Substitutions in a minibinder against a winged helix-turn-helix regulator

The target is a winged helix-turn-helix transcriptional regulator from Sphingomonadales, possibly one domain of the full protein.

Target sequence: MMNVAYKGLHFANCNDVAPILYRLAEKWPILVMMVLATGPRHFNQLRREAEGISQRMLTRTLRTLERDGLVSRTVQDTCPPRVDYALTSLGESFRDPIAALGTWALHHVHDIRRAQLRYDRLQAEA

Starting binder sequence: PSIPELKEIAKQITALIADLKVLYKQAEAALEAAKASDGDDADQKVDDLRFLLIWLKFLIQYWTEQLAKTIAEIKRRQ

The predicted pose of the binder on its target:
Amino acid sequence: MMNVAYKGLHFANCNDVAPILYRLAEKWPILVMMVLATGPRHFNQLRREAEGISQRMLTRTLRTLERDGLVSRTVQDTCPPRVDYALTSLGESFRDPIAALGTWALHHVHDIRRAQLRYDRLQAEA
Amino acid sequence: PSIPELKEIAKQITALIADLKVLYKQAEAALEAAKASDGDDADQKVDDLRFLLIWLKFLIQYWTEQLAKTIAEIKRRQ
């Protein structure tokens, strides 16, 4: 039951793809998208949930994600006005790849730790 | 997948969600311990555990939604 059909790569441009892949491998864009996958947030909520991110870095990350079409920015008609950030439908489509990565890491943590210990033992003997 | 296969998938997702929730509670406790420590690597441990907690919250929500979809599909076929 495959719901996704292969659509081909006929018009992929390496210069267009490489920056996207580089950006999606960065800590802060993935972290922000994971927070927004659980619901919309305003800026200060994002900053509190992504502890350790500076205000400057969060602003830059949100601008980049908005420019990519992965995040939408909406001004709420409240008093005072509030800006909400949410995943777009394109941003929602990235939830599956992110979940696959995290699930893979959790399933393989013991194998990875065993390899790390073997490597560290061999380096100490050299 | 058949209805018995969907039921097995739902069982596996249920077990995964339970494990993720246990790990989430363990990570919360480890984070509070790291915040209280004075070691040179305490800041790195705090950062790592904050990152892990965000991952776990996302994965719990994601798999909860996948479980709901799987159960709905079983009901639709019956």

All structures and outcomes here are model predictions, and none has been checked by experiment.

1. L20I, R50Y, F58M and Y62Q together rank far lower than the starting binder, which remains the working design. In the original, the binder's second helix places Phe58 against target Met34, Ala37, Arg95, Ile98 and Ala99. Binder Tyr62 lies against target Arg95, Asp96 and Ala99 and hydrogen-bonds to Asp96, while binder Arg50 forms a salt bridge with target Glu51. Leu20, on the first helix, only grazes the target. The variant cannot be placed reliably, so its contacts are unknown. Losing two neighbouring aromatic rings is a plausible cause, though no substitution is isolated.

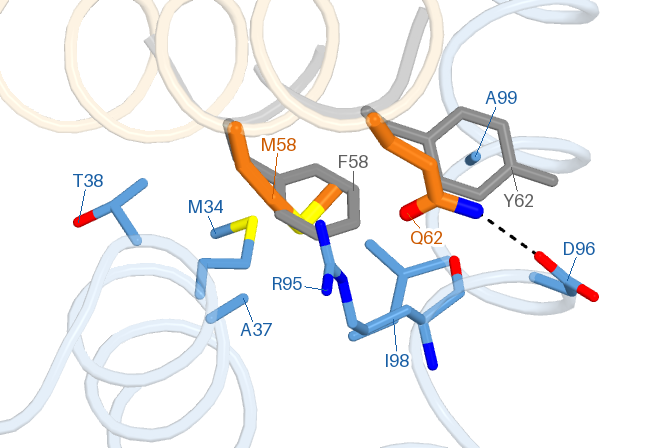
F58M and Y62Q near target Met34, Arg95, Asp96 and Ala99, with old side chains gray, new ones orange and target residues blue. These views use one predicted model apiece and draw its polar contacts as dashes; the description keeps to bonds found in a majority of the models.

2. P1W leaves the ranking about level and is not kept. Neither proline nor tryptophan makes a lasting target contact from the binder's N-terminal loop, so the added hydrophobic surface apparently goes unused.

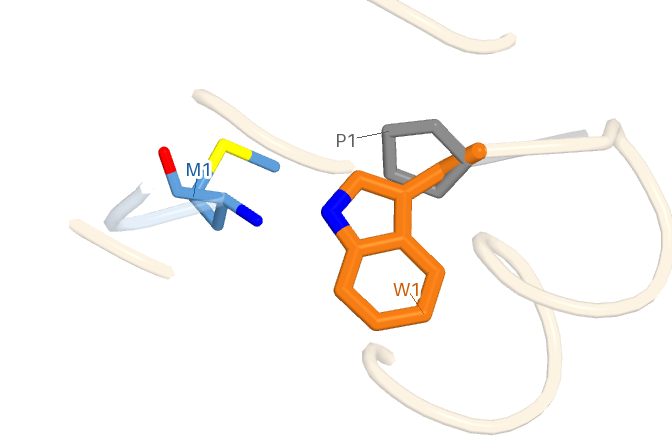
P1W, shown with target Met1.

3. With P1R, F51I, L56I and L59F, predicted binding is much weaker. Arg1 makes no steady contact. On the second helix, Ile51 covers target Lys27 and Leu31 as Phe51 did, and Ile56 gives up a marginal contact with target Leu106. Phe59 keeps the leucine's contacts with target Ala99 and Gly102 and adds Leu106. Binder Asp47 gains a salt bridge to target Lys27, but binder Trp55 loses target Leu101, and binder Trp63 loses its hydrogen bond to target Thr103. The larger ring at 59 may push the helices out of their close fit, although the other substitutions could contribute.

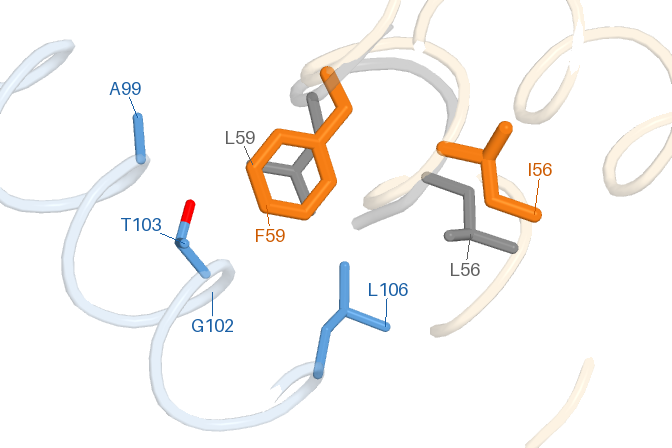
L59F and L56I beside target Ala99, Gly102, Thr103 and Leu106.

4. The combination L23K, R50L, F58P and Y62K is far inferior by the score. No dependable binding arrangement emerges. Proline at 58 removes the ring's broad contact and a backbone hydrogen-bond donor in mid-helix, while lysine at 62 puts positive charge where tyrosine lay against target Arg95. Either could be damaging. The variant also gives up the Arg50 salt bridge and adds a charge at first-helix position 23, at the edge of target Leu106.

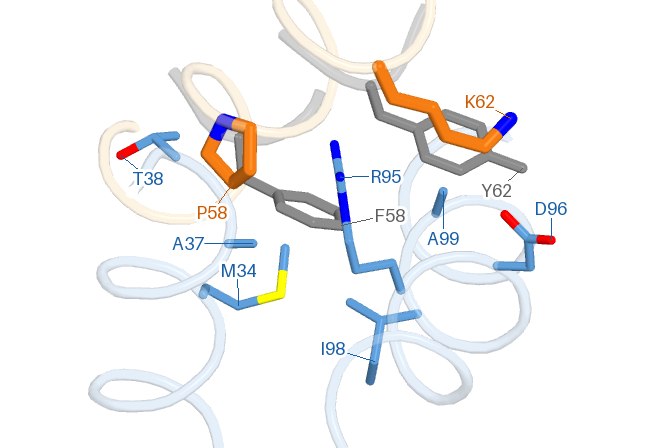
F58P and Y62K with target Met34, Ala37, Arg95, Asp96 and Ala99.

5. L20Y, L56W, F58Q and Y62L give a much poorer predicted binder. The model finds no trustworthy placement for it. Glutamine brings a polar amide to the largely nonpolar site of Phe58, and leucine cannot supply Tyr62's hydrogen bond to target Asp96. Larger rings at binder positions 20 and 56, where the leucines just brushed target Leu106, do not rescue the design and could themselves cause crowding.

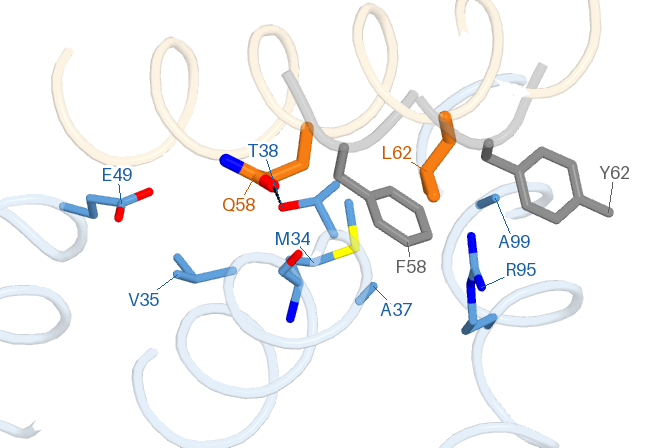
F58Q and Y62L near target Met34, Ala37, Thr38, Arg95 and Ala99.

6. F58Y makes essentially no difference to predicted binding and is not adopted. The tyrosine keeps all of phenylalanine's contacts and adds a hydrogen bond to the backbone of target Arg95. The site therefore seems to accept either ring. The new bond may only repay the cost of taking the hydroxyl out of water.

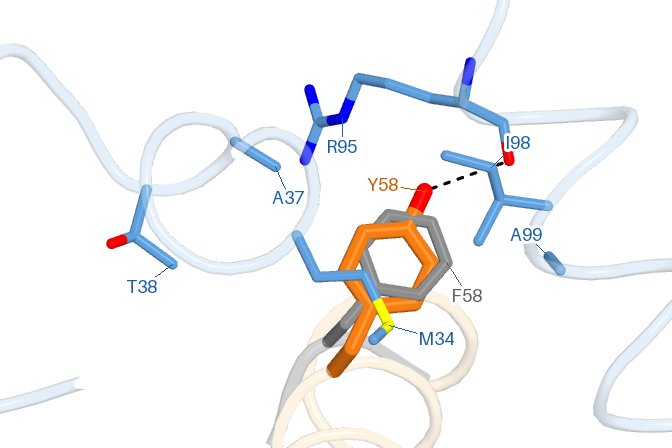
F58Y among target Met34, Ala37, Thr38, Arg95, Ile98 and Ala99.

7. R50Y, F58A, L59S and E65R rank far below the working design. The position of the variant on the target is uncertain. Alanine and serine strip much of the nonpolar surface from the middle of the binder's second helix. The salt bridges from Arg50 to target Glu51 and from Glu65 to target Arg95 can no longer form, and the second would become a pairing of like charges. Any of these could contribute.

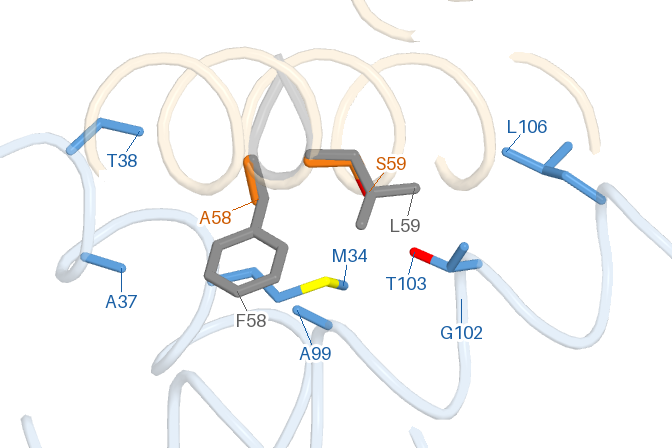
F58A and L59S, overlaid on the working design's pose, with target Met34, Ala37, Ala99, Gly102 and Thr103.

8. Predicted binding is far weaker with R50T, F58M, L59S and E65D. Met58 reaches the same target residues as phenylalanine, and Asp65 keeps the salt bridge to target Arg95. Thr50 loses the bridge to target Glu51, however, and Ser59 leaves target Gly102 and only skims Ala99. Binder Trp55 loses target Ile98 and Leu101, and the hydrogen bond from binder Trp63 to target Thr103 disappears. New contacts with target Met34, Val35 and Leu106 do not compensate. The pattern suggests a looser fit along the target helix carrying Gly102, perhaps because serine is too small and polar to replace Leu59.

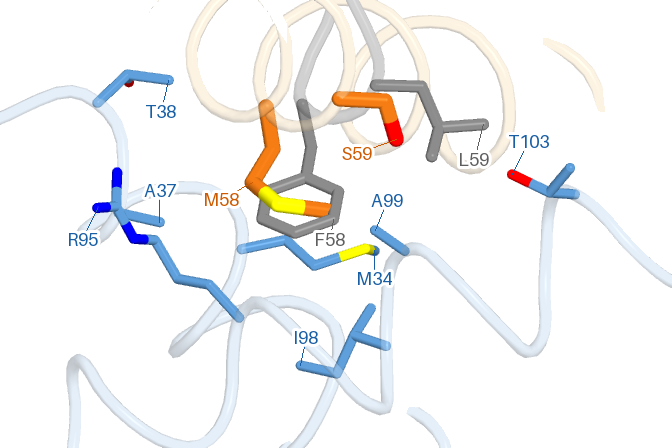
F58M and L59S against target Met34, Arg95, Ile98, Ala99 and Thr103.

9. L23F ranks about the same as the working design, which stays unchanged. From the first helix, phenylalanine rests on target Leu106, which the leucine scarcely reached, and binder Leu56 also settles against it. Extra packing at this edge appears to add little by itself.

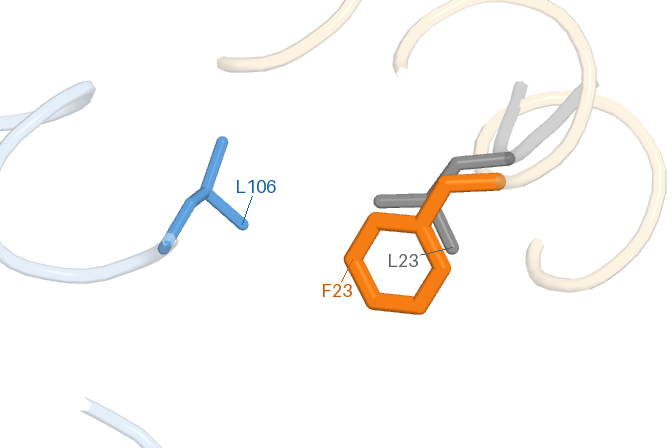
L23F next to target Leu106.

10. F51Y, F58V, L59I and Y62A make the design a far poorer predicted binder. No reliable complex is obtained. Valine and alanine are much smaller than the rings at 58 and 62, and alanine has no side-chain donor for target Asp96. Valine and isoleucine also branch close to the backbone, which suits a helix less well than leucine does. The effect of Tyr51, at the position facing target Lys27 and Leu31, cannot be separated.

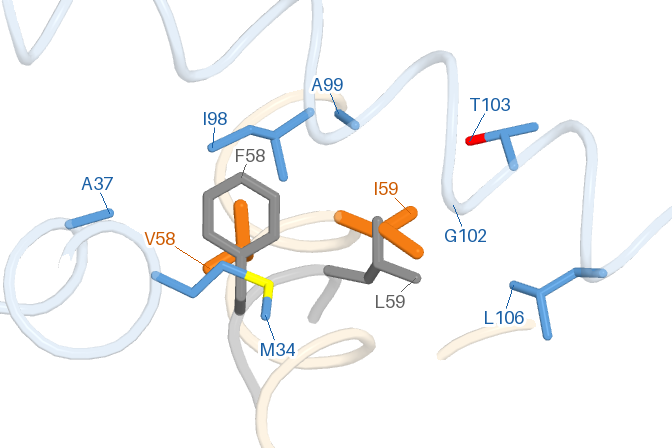
F58V and L59I with target Met34, Ala37, Ile98, Ala99 and Gly102.

11. E65D is on a par with the working design by the score and is left out. The shorter acid on the second helix still forms a salt bridge with target Arg95, and binder Trp63 gains packing against target Thr103. Either side-chain length seems adequate here.

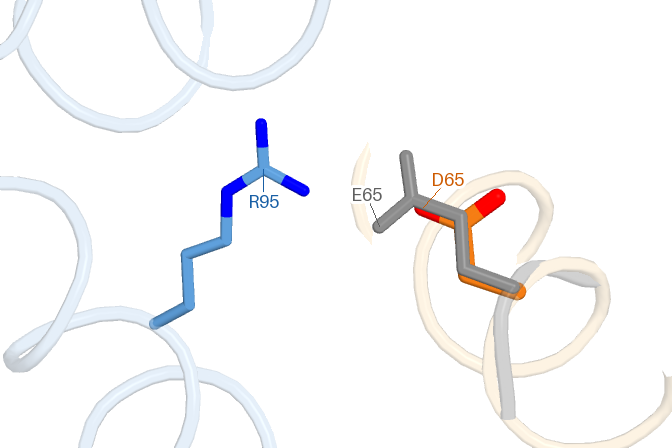
E65D beside target Arg95.

12. W55Y ranks higher and becomes the working design. Tryptophan, in the middle of the second helix, lay against target Ile30, Met34, Ile98, Leu101 and Gly102. Tyrosine gives up Ile30 and Leu101 but keeps the rest, and it hydrogen-bonds to the backbone of Ile98 and Gly102. Because glycine has no side chain, the target's backbone is accessible here. A ring that both packs and presents a hydroxyl to that backbone probably fits better than a larger ring that only packs.

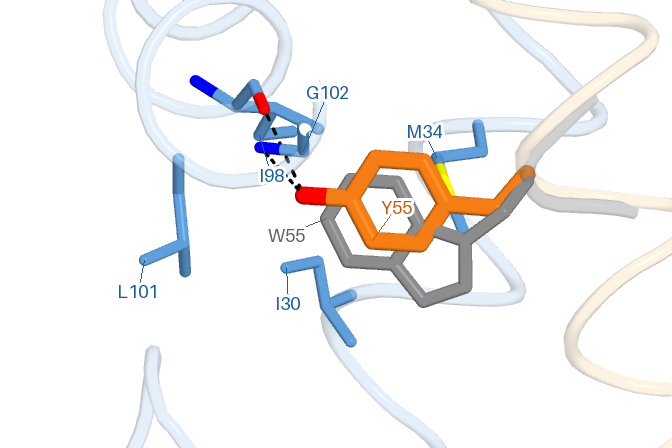
W55Y among target Ile30, Met34, Ile98, Leu101 and Gly102.

13. Q61G leaves predicted binding roughly unchanged and is not carried forward. Glutamine on the second helix rested against target Thr38, whereas glycine makes no persistent contact. That interaction appears dispensable.

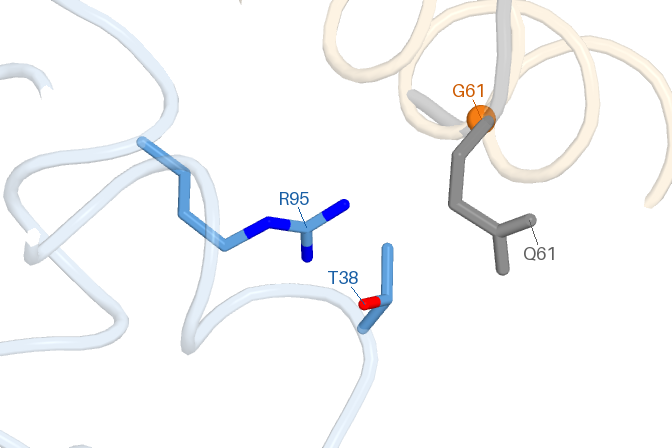
Q61G near target Thr38 and Arg95.

14. With D47S, the ranking holds about steady, so the working design is retained. Aspartate, early in the second helix, made only glancing contact with target Lys27, and serine hydrogen-bonds to it. An exposed bond of this kind competes with water, which may explain its lack of effect.

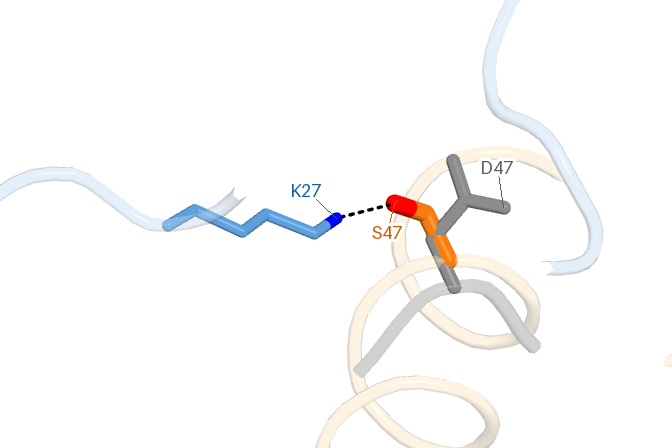
D47S beside target Lys27.

15. Q26K, R50K, F51Y and K69E together are neither superior nor inferior by the score, and none is kept. Binder positions 26 and 69 have no stable target contact before or after. Lys50 preserves arginine's packing and salt bridge with target Glu51. Tyr51 stays on target Lys27 and Leu31 but loses the Met34 contact that Phe51 makes in the working design. The conservative exchanges at the interface seem to be tolerated.

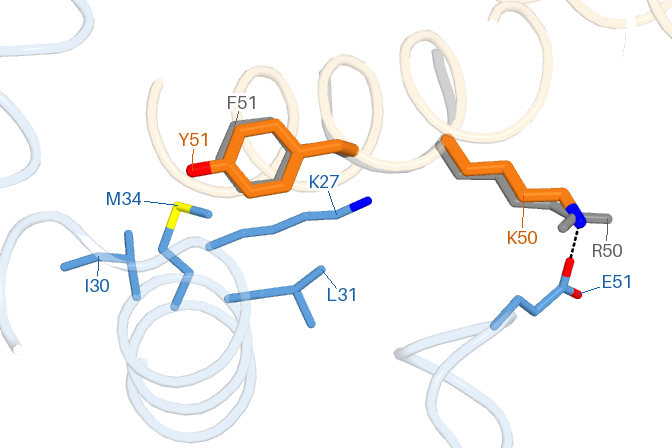
F51Y and R50K with target Lys27, Leu31, Met34 and Glu51.

16. With I9R, L20T, D47S and R50V, predicted binding is stronger, and all four join Tyr55 in the working design. On the first helix, position 9 stays clear of the target and Thr20 grazes target Leu106 as leucine did. Ser47 hydrogen-bonds to target Lys27. Val50 keeps the packing against target Glu51 without a salt bridge, and binder Lys35 now supplies that bridge from the first helix. Binder Leu56 and Leu59 also close onto target Leu106. The gain may come from this rearrangement, but it cannot be assigned to one substitution, and D47S alone was neutral in trial 14.

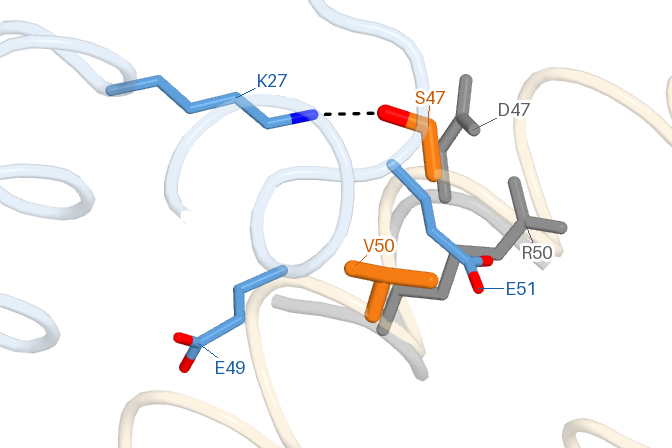
R50V and D47S with target Lys27, Glu49 and Glu51.

17. K35R, Y55H, F58Y and L59I rank much lower and are set aside. Arg35 keeps the salt bridge to target Glu51, and Tyr58 retains the ring's contacts while bonding to the backbone of target Arg95, as in trial 6. His55 still touches target Met34 and Gly102 but loses Ile98 and both backbone hydrogen bonds. Ile59 loses target Ala99, and binder Tyr62 and Trp63 lose their packing on target Arg95 and Thr103, respectively. Since F58Y was neutral in an earlier design, the changes at 55 and 59 are the likelier causes.

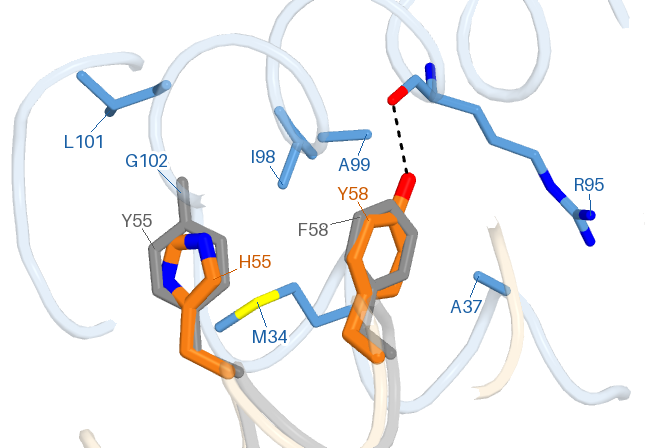
F58Y and Y55H among target Met34, Ala37, Arg95, Ile98 and Gly102.

18. Y55V is a poorer predicted binder than the working design and is not kept. Valine touches only target Met34, giving up Ile98, Gly102 and the backbone hydrogen bonds. Binder Phe51 gains contact with Met34, while binder Lys57 comes close to the like charge of target Arg41. A short nonpolar side chain apparently cannot span the site that tyrosine occupies.

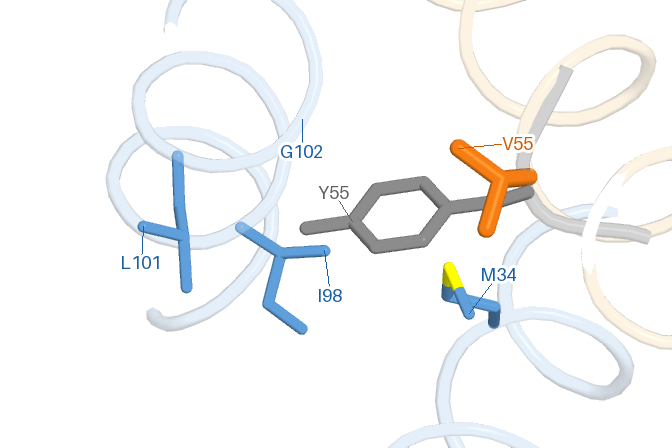
Y55V with target Met34, Ile98, Leu101 and Gly102.

The best design overall comes from trial 16 and carries I9R, L20T, D47S, R50V and W55Y. It ranks higher than the starting binder, and its interface is predicted with confidence.

Final binder sequence: PSIPELKERAKQITALIADTKVLYKQAEAALEAAKASDGDDADQKVSDLVFLLIYLKFLIQYWTEQLAKTIAEIKRRQ

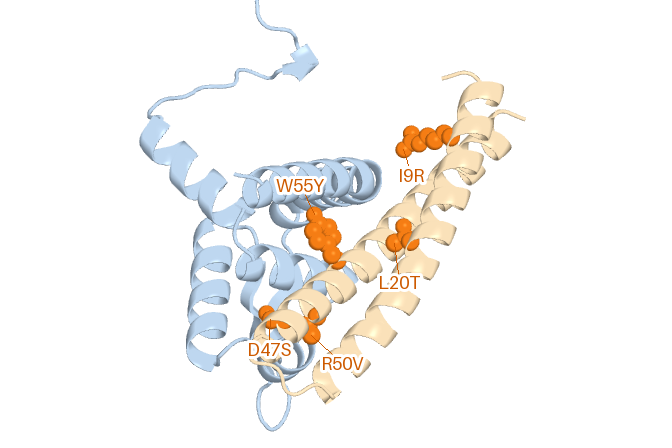
The whole final complex, with the target pale blue, the binder pale orange and side chains that differ from the start as orange spheres.

The predictions favor a binder whose second helix lays aromatic and aliphatic side chains across target Leu31, Met34 and the helix running from Arg95 to Leu106. The clearest preference is tyrosine at binder position 55, where it packs and hydrogen-bonds to the backbone of target Ile98 and Gly102. It outranks both tryptophan and valine. Position 58 accepts phenylalanine or tyrosine. Leu59 against target Ala99, Gly102 and Leu106, and Tyr62 bonded to target Asp96, look worth preserving, although they were replaced only alongside other substitutions. Binder Phe51 and Ile54 cover target Leu31, and binder Trp63 bonds to target Thr103.

Around this core, the models allow more choice: either acid at binder position 65 for target Arg95, and a basic residue at 35 or 50 for target Glu51. A hydrogen bond from Ser47, extra bulk at 23 and the side chain at 61 matter little individually. The predictions argue against shrinking the side chain at 55, and against combinations that remove the rings at 58 and 62 or replace Leu59.